# Fitting an antibody Fv to a Falsiroseomonas lasso peptide biosynthesis protein

How do you bind a surface where arginines, acidic side chains and a small hydrophobic patch sit close together? Charged groups need partners to replace the water they lose, while nonpolar ones need close cover. That is the problem this lasso peptide biosynthesis protein from Falsiroseomonas poses for an antibody Fv. Every structure and binding outcome here comes from prediction, with nothing measured.

Target sequence: MILAQARRFLETVWPEWHAERGRPLPAIPSTGTCGRSACFLQRVLAEAGQEARIRHGWFLAPGRPPARHAWVESTGLILDLTADQFGAPPLLGCPAPDARYRPGTDTADPSFQAARAVAVAAIWPRWQAATFLQSGGHPPG

Starting Fv: VH: QVQLQQSGDDLVKPGASVKLSCKASGYTFIKFTIDWIKQRPGQGLEWIGRIFPNDGTSYYNEIFKGKATLTVDISSSTAYIQLSSLSSEDSAVYFCARDDDEDGDLAYWGQGTSVTVSS VL: DIQMTQSPASLSASVGETVTITCRTSGDINGVLAWYQQKQGKSPQLLVYNTANLEDGVPSRFSGSGSVTQYTLKISSLQPEDFGNYYCQHHVNSPPTFGGGTKVEIK

Folding the sequences together gives this model.
């Protein structure tokens, strides 16, 4: 499943992203990575021919204050690879709307969108290599 | 340990230009934006602009366009602000700051550089 | 541009009191709001981001709340080290404007 493969790949990337920030690795490595991780997942889906968009808003969980969050929506589904930072499952796919997700104003700040795109572009060749190896070394056609 | 070390204070004459520096350490410089903030004596904080060091792209508060120019030197991990056509209204402390998660929350600040424009 | 109106401009309180600082915005900022503390002669320090999230190392006596156009910073059990200036800032769009500040003095 491409979502599980994307999650496993991101788990290898998150320590590098925290090091780039100048911060120690948090106990839950997805913490603070939702913008970049959603950007990565959106690209994975788009390159596989699946329409996807990044949503910004809030994650809502019992006993926690609302948390600013980013996730992917595709074909009426919410797809989230970083909700474990809030105590949810590490791989979340559910129909939109969902009570845990409150959509908000999507950011229009191009400087942060550019920074996320650069971070994703830097890891993209490694993603392509990882998917090539898992296909048994056959070139994608 | 993220650090932003700013250049020393300056005393300048009206009509001159000044270039202030902000040297970054403890993180990957080209991956994060740098914001610049002005604070006049006894006054609040005013956002000047933001630069993305990866390609030098800058974003300005409209009131500082033509006054401030943001640049970077990647090889020295240093951001710069140049202030032109200085007047007494430009006398202020200038801060550089870095966001925490590419969301605009300014978690790391330099110590500030005081610019005094002589009368 | 979104205007940020802070109140009060100044306040005095005794150690142990609870104080509240308010930031009103001219447009919906969707909770994308931070609070900074600035001691005299020092750089601002981030206290709260995204309305209610404490920055690492900030004491739990600080808390943020609010929605849409009205936001608050609450300091419970005020301590002597809490005096200084407090600023809100939105960054929902450009320019990310600051509030005018609130000076907190300890009696």
């Amino acid at each position: 499943m491409i979502l599980a493969q994307a999650r496993r790949f991101l788990e290898t990337v998150w320590p590098e992203w925290h090091a780039e920030r100048g911060r120690p690795l948090p106990a839950i490595p997805s913490t603070g990575t939702c913008g970049r991780s959603a950007c990565f997942l959106q690209r994975v889906l788009a390159e596989a021919g699946q329409e996807a968009r990044i949503r910004h808003g809030w994650f809502l969980a019992p006993g926690r204050p609302p948390a600013r969050h980013a996730w992917v929506e595709s074909t009426g589904l919410i797809l989230d690879l970083t909700a474990d930072q809030f105590g949810a499952p590490p791989l979340l796919g559910c129909p939109a709307p969902d009570a845990r997700y409150r959509p908000g104003t999507d950011t229009a700040d191009p400087s942060f969108q550019a920074a996320r795109a650069v971070a994703v572009a830097a890891i993209w060749p490694r993603w392509q290599a990882a998917t090539f190896l898992q296909s048994g070394g056959h070139p994608p056609g | 340990q993220v650090q932003l070390q700013q250049s020393g204070d300056d005393l300048v004459k009206p009509g001159a230009s000044v270039k202030l520096s902000c040297k970054a350490s403890g993180y990957t410089f080209i991956k994060f934006t740098i914001d610049w903030i002005k604070q006049r004596p006894g006054q609040g904080l005013e956002w000047i602009g933001r630069i993305f060091p990866n390609d030098g792209t800058s974003y300005y508060n409209e009131i500082f366009k033509g006054k401030a120019t943001l640049t970077v030197d990647i090889s020295s991990s240093t951001a710069y602000i140049q202030l032109s056509s200085l007047s007494s209204e430009d006398s202020a402390v200038y801060f550089c700051a870095r966001d925490d998660d590419e969301d605009g929350d300014l978690a790391y600040w330099g110590q500030g550089t005081s610019v005094t424009v002589s009368s | 541009d979104i205007q940020m109106t802070q109140s009060p401009a100044s306040l005095s309180a005794s150690v142990g009191e609870t104080v509240t600082i308010t930031c009103r915005t001219s447009g919906d900022i969707n909770g994308v709001l931070a609070w900074y503390q600035q001691k005299q002669g020092k750089s601002p320090q981030l206290l709260v981001y995204n309305t209610a999230n404490l920055e690492d190392g900030v004491p739990s006596r600080f808390s943020g709340s609010g929605s849409v156009t009205q936001y608050t910073l609450k300091i419970s059990s005020l301590q002597p080290e809490d005096f200084g200036n407090y600023y809100c800032q939105h960054h929902v769009n450009s320019p990310p404007t600051f509030g005018g500040g609130t000076k907190v003095e300890i009696k």

Binder residues are marked VH or VL, and numbering runs sequentially along each chain, without an antibody scheme. Each design is compared with the template, meaning the best design so far.

## 1. VH Gly26→Gln + VH Arg98→Ile

VH Gly26 in CDR-H1 grazes target Gly22, and VH Arg98 in CDR-H3 hydrogen-bonds to the backbone of target Arg21. Predicted affinity falls sharply, so the starting Fv remains the template.

No reliable pose emerges. An isoleucine side chain cannot donate that hydrogen bond, which is a plausible cause, but this design cannot separate the two mutations.

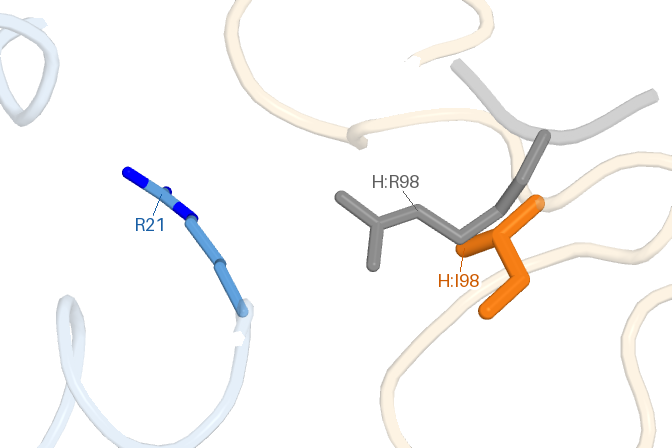
VH Arg98→Ile near target Arg21, with the old side chain gray, the new one orange and the target blue. In every panel, a dashed line is a polar contact in that particular model; some don't hold up in repeat predictions, and the text doesn't count them.

## 2. VH Thr33→Trp

VH Thr33 in CDR-H1 only just reaches target Ser111 and Phe112. With tryptophan, computed binding goes up, and this becomes the template.

The new residue lies against target Ser111 and hydrogen-bonds to its backbone. The larger side chain probably closes a gap beside this helix, outweighing some packing lost in CDR-H2.

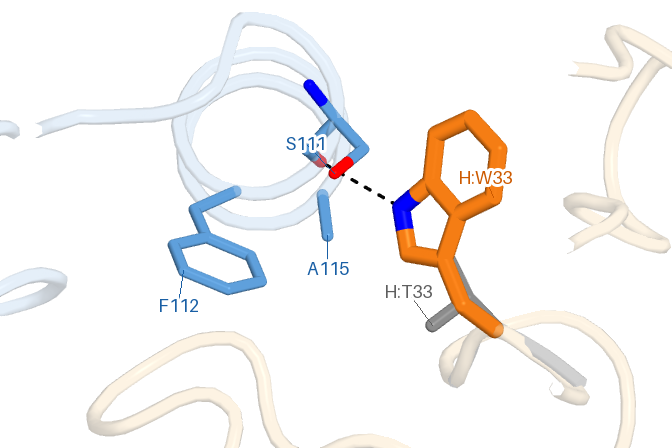
VH Thr33→Trp with target Ser111, Phe112 and Ala115.

## 3. VH Gly104→Asp

In CDR-H3, VH Gly104 brushes target Phe112. The calculation disfavors the mutation, and it is dropped.

The aspartate packs against target Phe112 and nearby loop residues gain salt bridges, but VH Glu102 loses hydrogen bonds with target Cys34 and Arg116. The cost may come from shifting the loop or from pressing a carboxylate against a nonpolar ring.

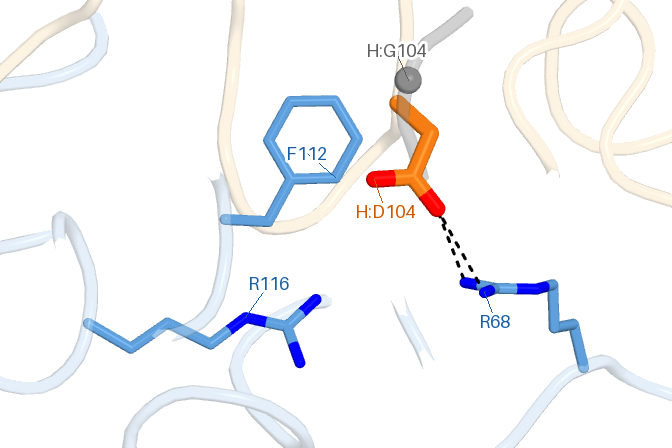
VH Gly104→Asp with target Arg68, Phe112 and Arg116.

## 4. VH Tyr27→Arg

VH Tyr27 in CDR-H1 rests against target Arg21. The arginine version is predicted to bind worse, so the tyrosine stays.

VH Arg27 finds no lasting partner, and the hydrogen bonds from VH Thr28 and VH Arg98 to the target backbone disappear. The ring likely steadies this edge of the interface, where another positive charge is a poor match.

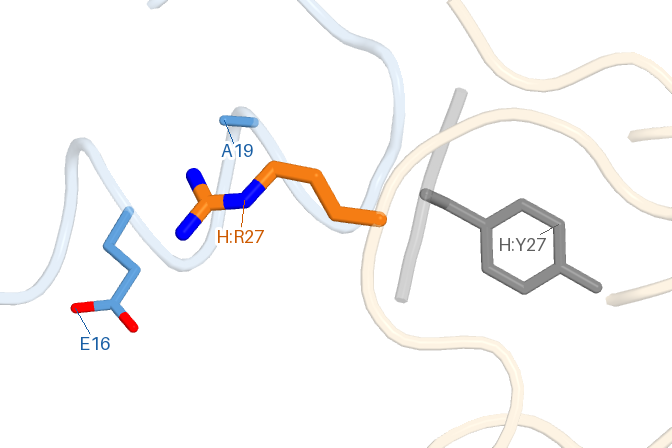
VH Tyr27→Arg with target Glu16 and Ala19, the old binder overlaid on the new pose.

## 5. VH Arg50→Asn + VH Tyr108→Glu

VH Arg50 in CDR-H2 forms a salt bridge with target Asp109 and a hydrogen bond with Ser111. VH Tyr108 in CDR-H3 hydrogen-bonds to target Arg23. Predicted affinity holds about level, and the template stands.

The short asparagine hardly reaches target Ser111, while the glutamate pairs with target Arg23. A salt bridge gained may offset a salt bridge lost, or neither may matter much.

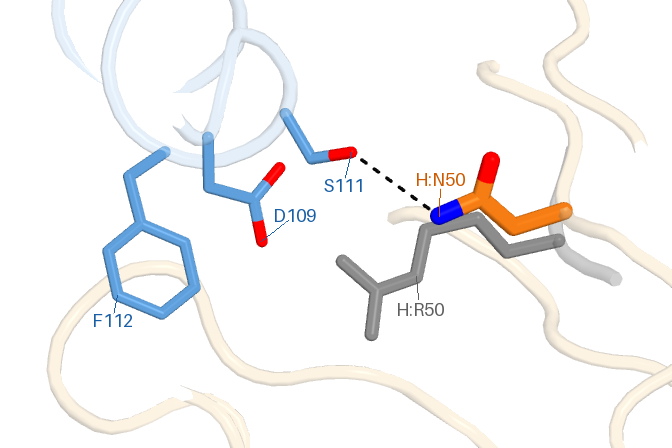
VH Arg50→Asn with target Asp109, Ser111 and Phe112.

## 6. VH Arg50→Lys

Here VH Arg50, the partner of target Asp109 and Ser111, changes alone. Computed binding is essentially unchanged, and arginine is retained.

Lysine keeps both the salt bridge and the hydrogen bond, as suits another long cation. Elsewhere VH Thr28 lets go of target Glu20 while CDR-H2 gains packing, with no evident net effect.

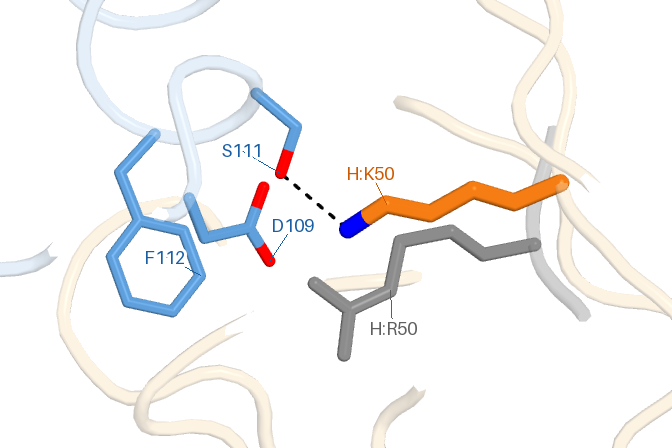
VH Arg50→Lys with target Asp109, Ser111 and Phe112.

## 7. VH Tyr59→Phe

VH Tyr59 in CDR-H2 leans on target Ser111. The calculation has no real preference, leaving the template as it is.

Phenylalanine covers target Pro110 and Ser111, which suggests that the ring supplies the contact and the hydroxyl is dispensable.

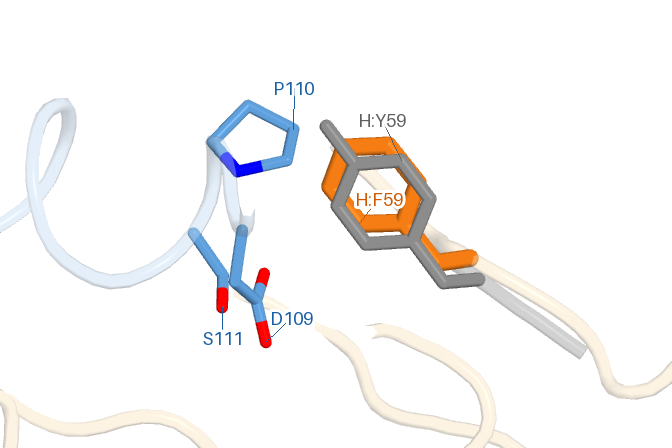
VH Tyr59→Phe with target Asp109, Pro110 and Ser111.

## 8. VH Gly104→Lys

VH Gly104, at the fringe of target Phe112, now takes a positive charge. This design is predicted to bind about as well as the template and is not adopted.

Lysine lies against target Phe112, and VH Glu102 loses its backbone hydrogen bond to target Arg116. Both also happen with aspartate, so neither alone explains design 3. Lysine's flexible hydrocarbon stem may simply suit the ring better.

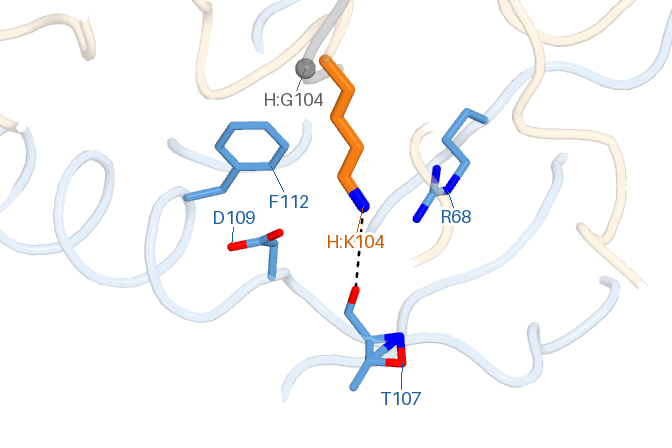
VH Gly104→Lys with target Arg68, Thr107, Asp109 and Phe112.

## 9. VH Phe52→Ser + VH Asp99→Tyr

VH Phe52 in CDR-H2 covers target Ala115 and Val118, while VH Asp99 in CDR-H3 contacts target Phe112. Computed binding goes down, and both mutations are discarded.

The tyrosine reaches target Phe112 and Ala115, but the serine scarcely meets target Val118, and contacts with target Glu20 and Gly22 are partly lost. Uncovering the hydrophobic patch is a reasonable explanation, although crowding by the tyrosine could also contribute.

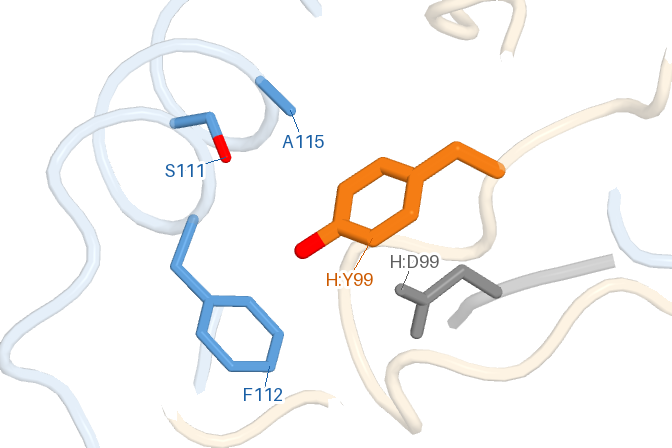
VH Asp99→Tyr with target Ser111, Phe112 and Ala115.

## 10. VH Asp101→Thr + VL Asn30→Asp

VH Asp101 in CDR-H3 forms a salt bridge with target Arg36, packs against target Ala115 and Arg116, and hydrogen-bonds to the latter through its own backbone. VL Asn30 in CDR-L1 skims target Trp58, Gly104 and Thr105. Predicted affinity rises, and both mutations enter the template.

VL Asp30 forms a salt bridge with target Arg68, settles against target Gly104 and Thr105, and hydrogen-bonds to the latter's backbone. VH Thr101 touches target Gly32, while VH Glu102 takes over target Arg36. The added charge pair could explain the gain, though this design alone cannot assign credit.

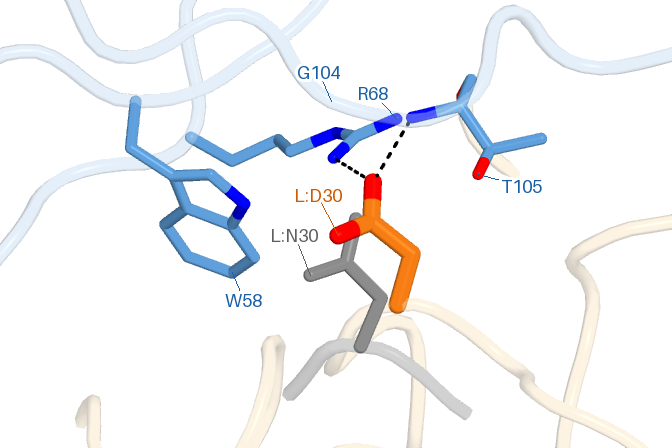
VL Asn30→Asp with target Trp58, Arg68, Gly104 and Thr105.

## 11. VH Thr101→Asp

VH Thr101, which sits against target Gly32, reverts while VL Asp30 stays. Computed binding hardly moves, so the template keeps threonine.

The aspartate forms salt bridges with target Arg21 and Arg36, to no net benefit. Since either residue serves here, the gain in design 10 most likely belongs to VL Asp30.

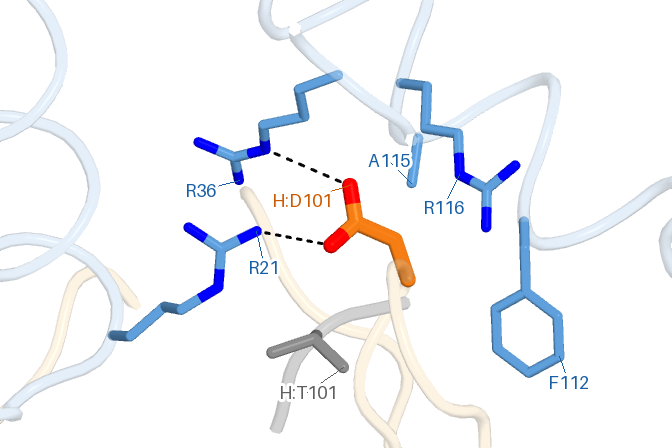
VH Thr101→Asp with target Arg21, Arg36, Phe112, Ala115 and Arg116, the old binder overlaid on the new pose.

## 12. VH Gly26→Gln + VH Thr101→His

VH Gly26 lightly touches target Gly22, and VH Thr101 contacts target Gly32. The pair is neither favored nor disfavored, and is not carried forward.

Glutamine remains peripheral, while histidine packs against target Ser111 and Phe112. The tolerance for VH Gln26 here points to VH Arg98→Ile as the likelier cause of the large fall in design 1.

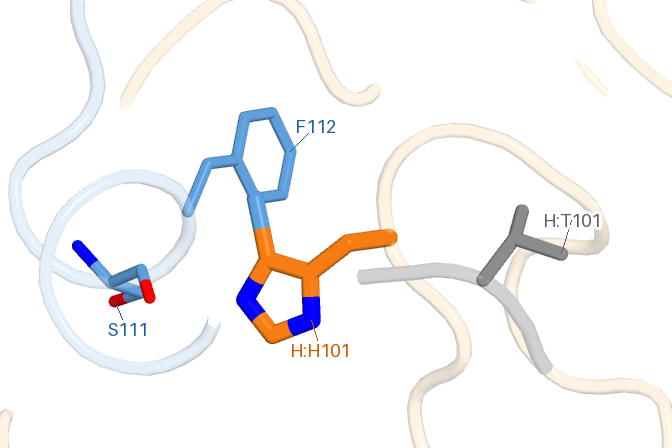
VH Thr101→His with target Ser111 and Phe112, the old binder overlaid on the new pose.

## 13. VH Phe32→Leu + VL Glu55→Asn

VH Phe32 in CDR-H1 lies against target Glu20 and Arg21, and VL Glu55 in CDR-L2 pairs with target Arg23. Predicted affinity stays about the same, and the template is unchanged.

Leucine still contacts target Arg21, but asparagine has no stable partner. The lost salt bridge may be redundant, since VH Asp100 and VL Asp56 also engage target Arg23.

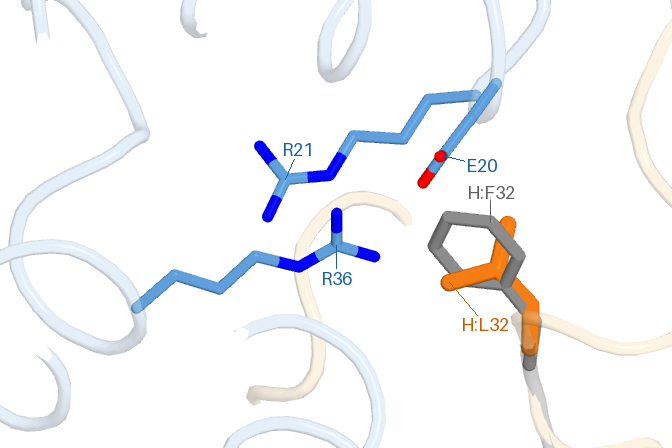
VH Phe32→Leu with target Glu20, Arg21 and Arg36.

## 14. VH Trp33→Tyr

VH Trp33 packs against target Ser111 and hydrogen-bonds to its backbone. The tyrosine design is predicted to bind similarly, so tryptophan stays.

Tyrosine preserves both interactions and also touches target Phe112 and Ala115. An aromatic ring bearing a hydrogen-bond donor seems to be the useful feature they share.

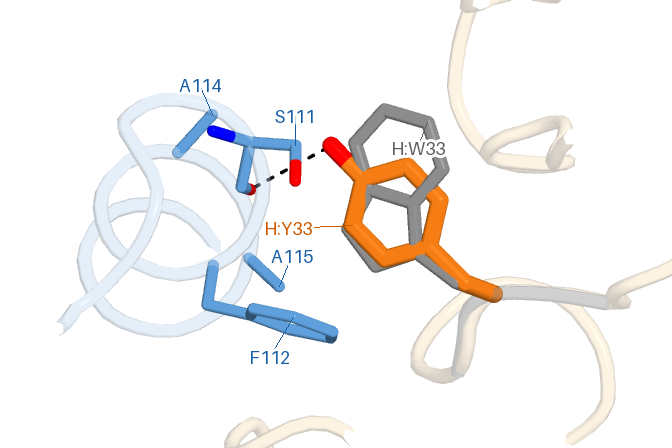
VH Trp33→Tyr with target Ser111, Phe112, Ala114 and Ala115.

## The best design and what the predictions favor

Design 10 is the best overall, carrying VH Thr33→Trp + VH Asp101→Thr + VL Asn30→Asp. It is predicted to bind far better than the starting Fv, and its interface is modelled with confidence.

Final Fv: VH: QVQLQQSGDDLVKPGASVKLSCKASGYTFIKFWIDWIKQRPGQGLEWIGRIFPNDGTSYYNEIFKGKATLTVDISSSTAYIQLSSLSSEDSAVYFCARDDTEDGDLAYWGQGTSVTVSS VL: DIQMTQSPASLSASVGETVTITCRTSGDIDGVLAWYQQKQGKSPQLLVYNTANLEDGVPSRFSGSGSVTQYTLKISSLQPEDFGNYYCQHHVNSPPTFGGGTKVEIK

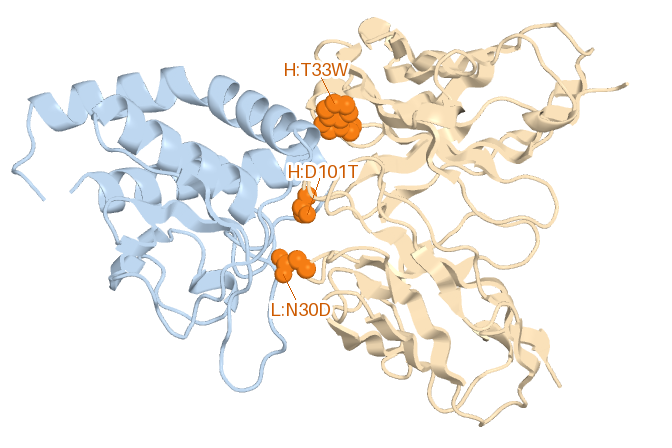
The final complex, with the target pale blue, the binder pale orange and side chains that differ from the start as orange spheres.

The predictions favor turning glancing contacts into specific ones: tryptophan or tyrosine at VH 33 to reach the backbone of target Ser111, and aspartate at VL 30 to meet target Arg68. They also favor keeping VH Tyr27 against target Arg21. On the weaker evidence of paired mutations, they favor VH Arg98 at that arginine's backbone and VH Phe52 over target Ala115 and Val118.

VH Asp100, VH Glu102 and VL Asp56 supply acids for the target's arginines in the model, though none is tested by mutation. VH 50 accepts lysine, VH 59 accepts phenylalanine, and VH 101 tolerates several polar residues.

The calculation disfavors arginine at VH 27, aspartate at VH 104, and the designs that remove VH Arg98 or VH Phe52. Even on this arginine-rich site, an added acid is no guarantee of higher predicted affinity: the one that appears to help reaches an arginine that had no acidic partner on the binder.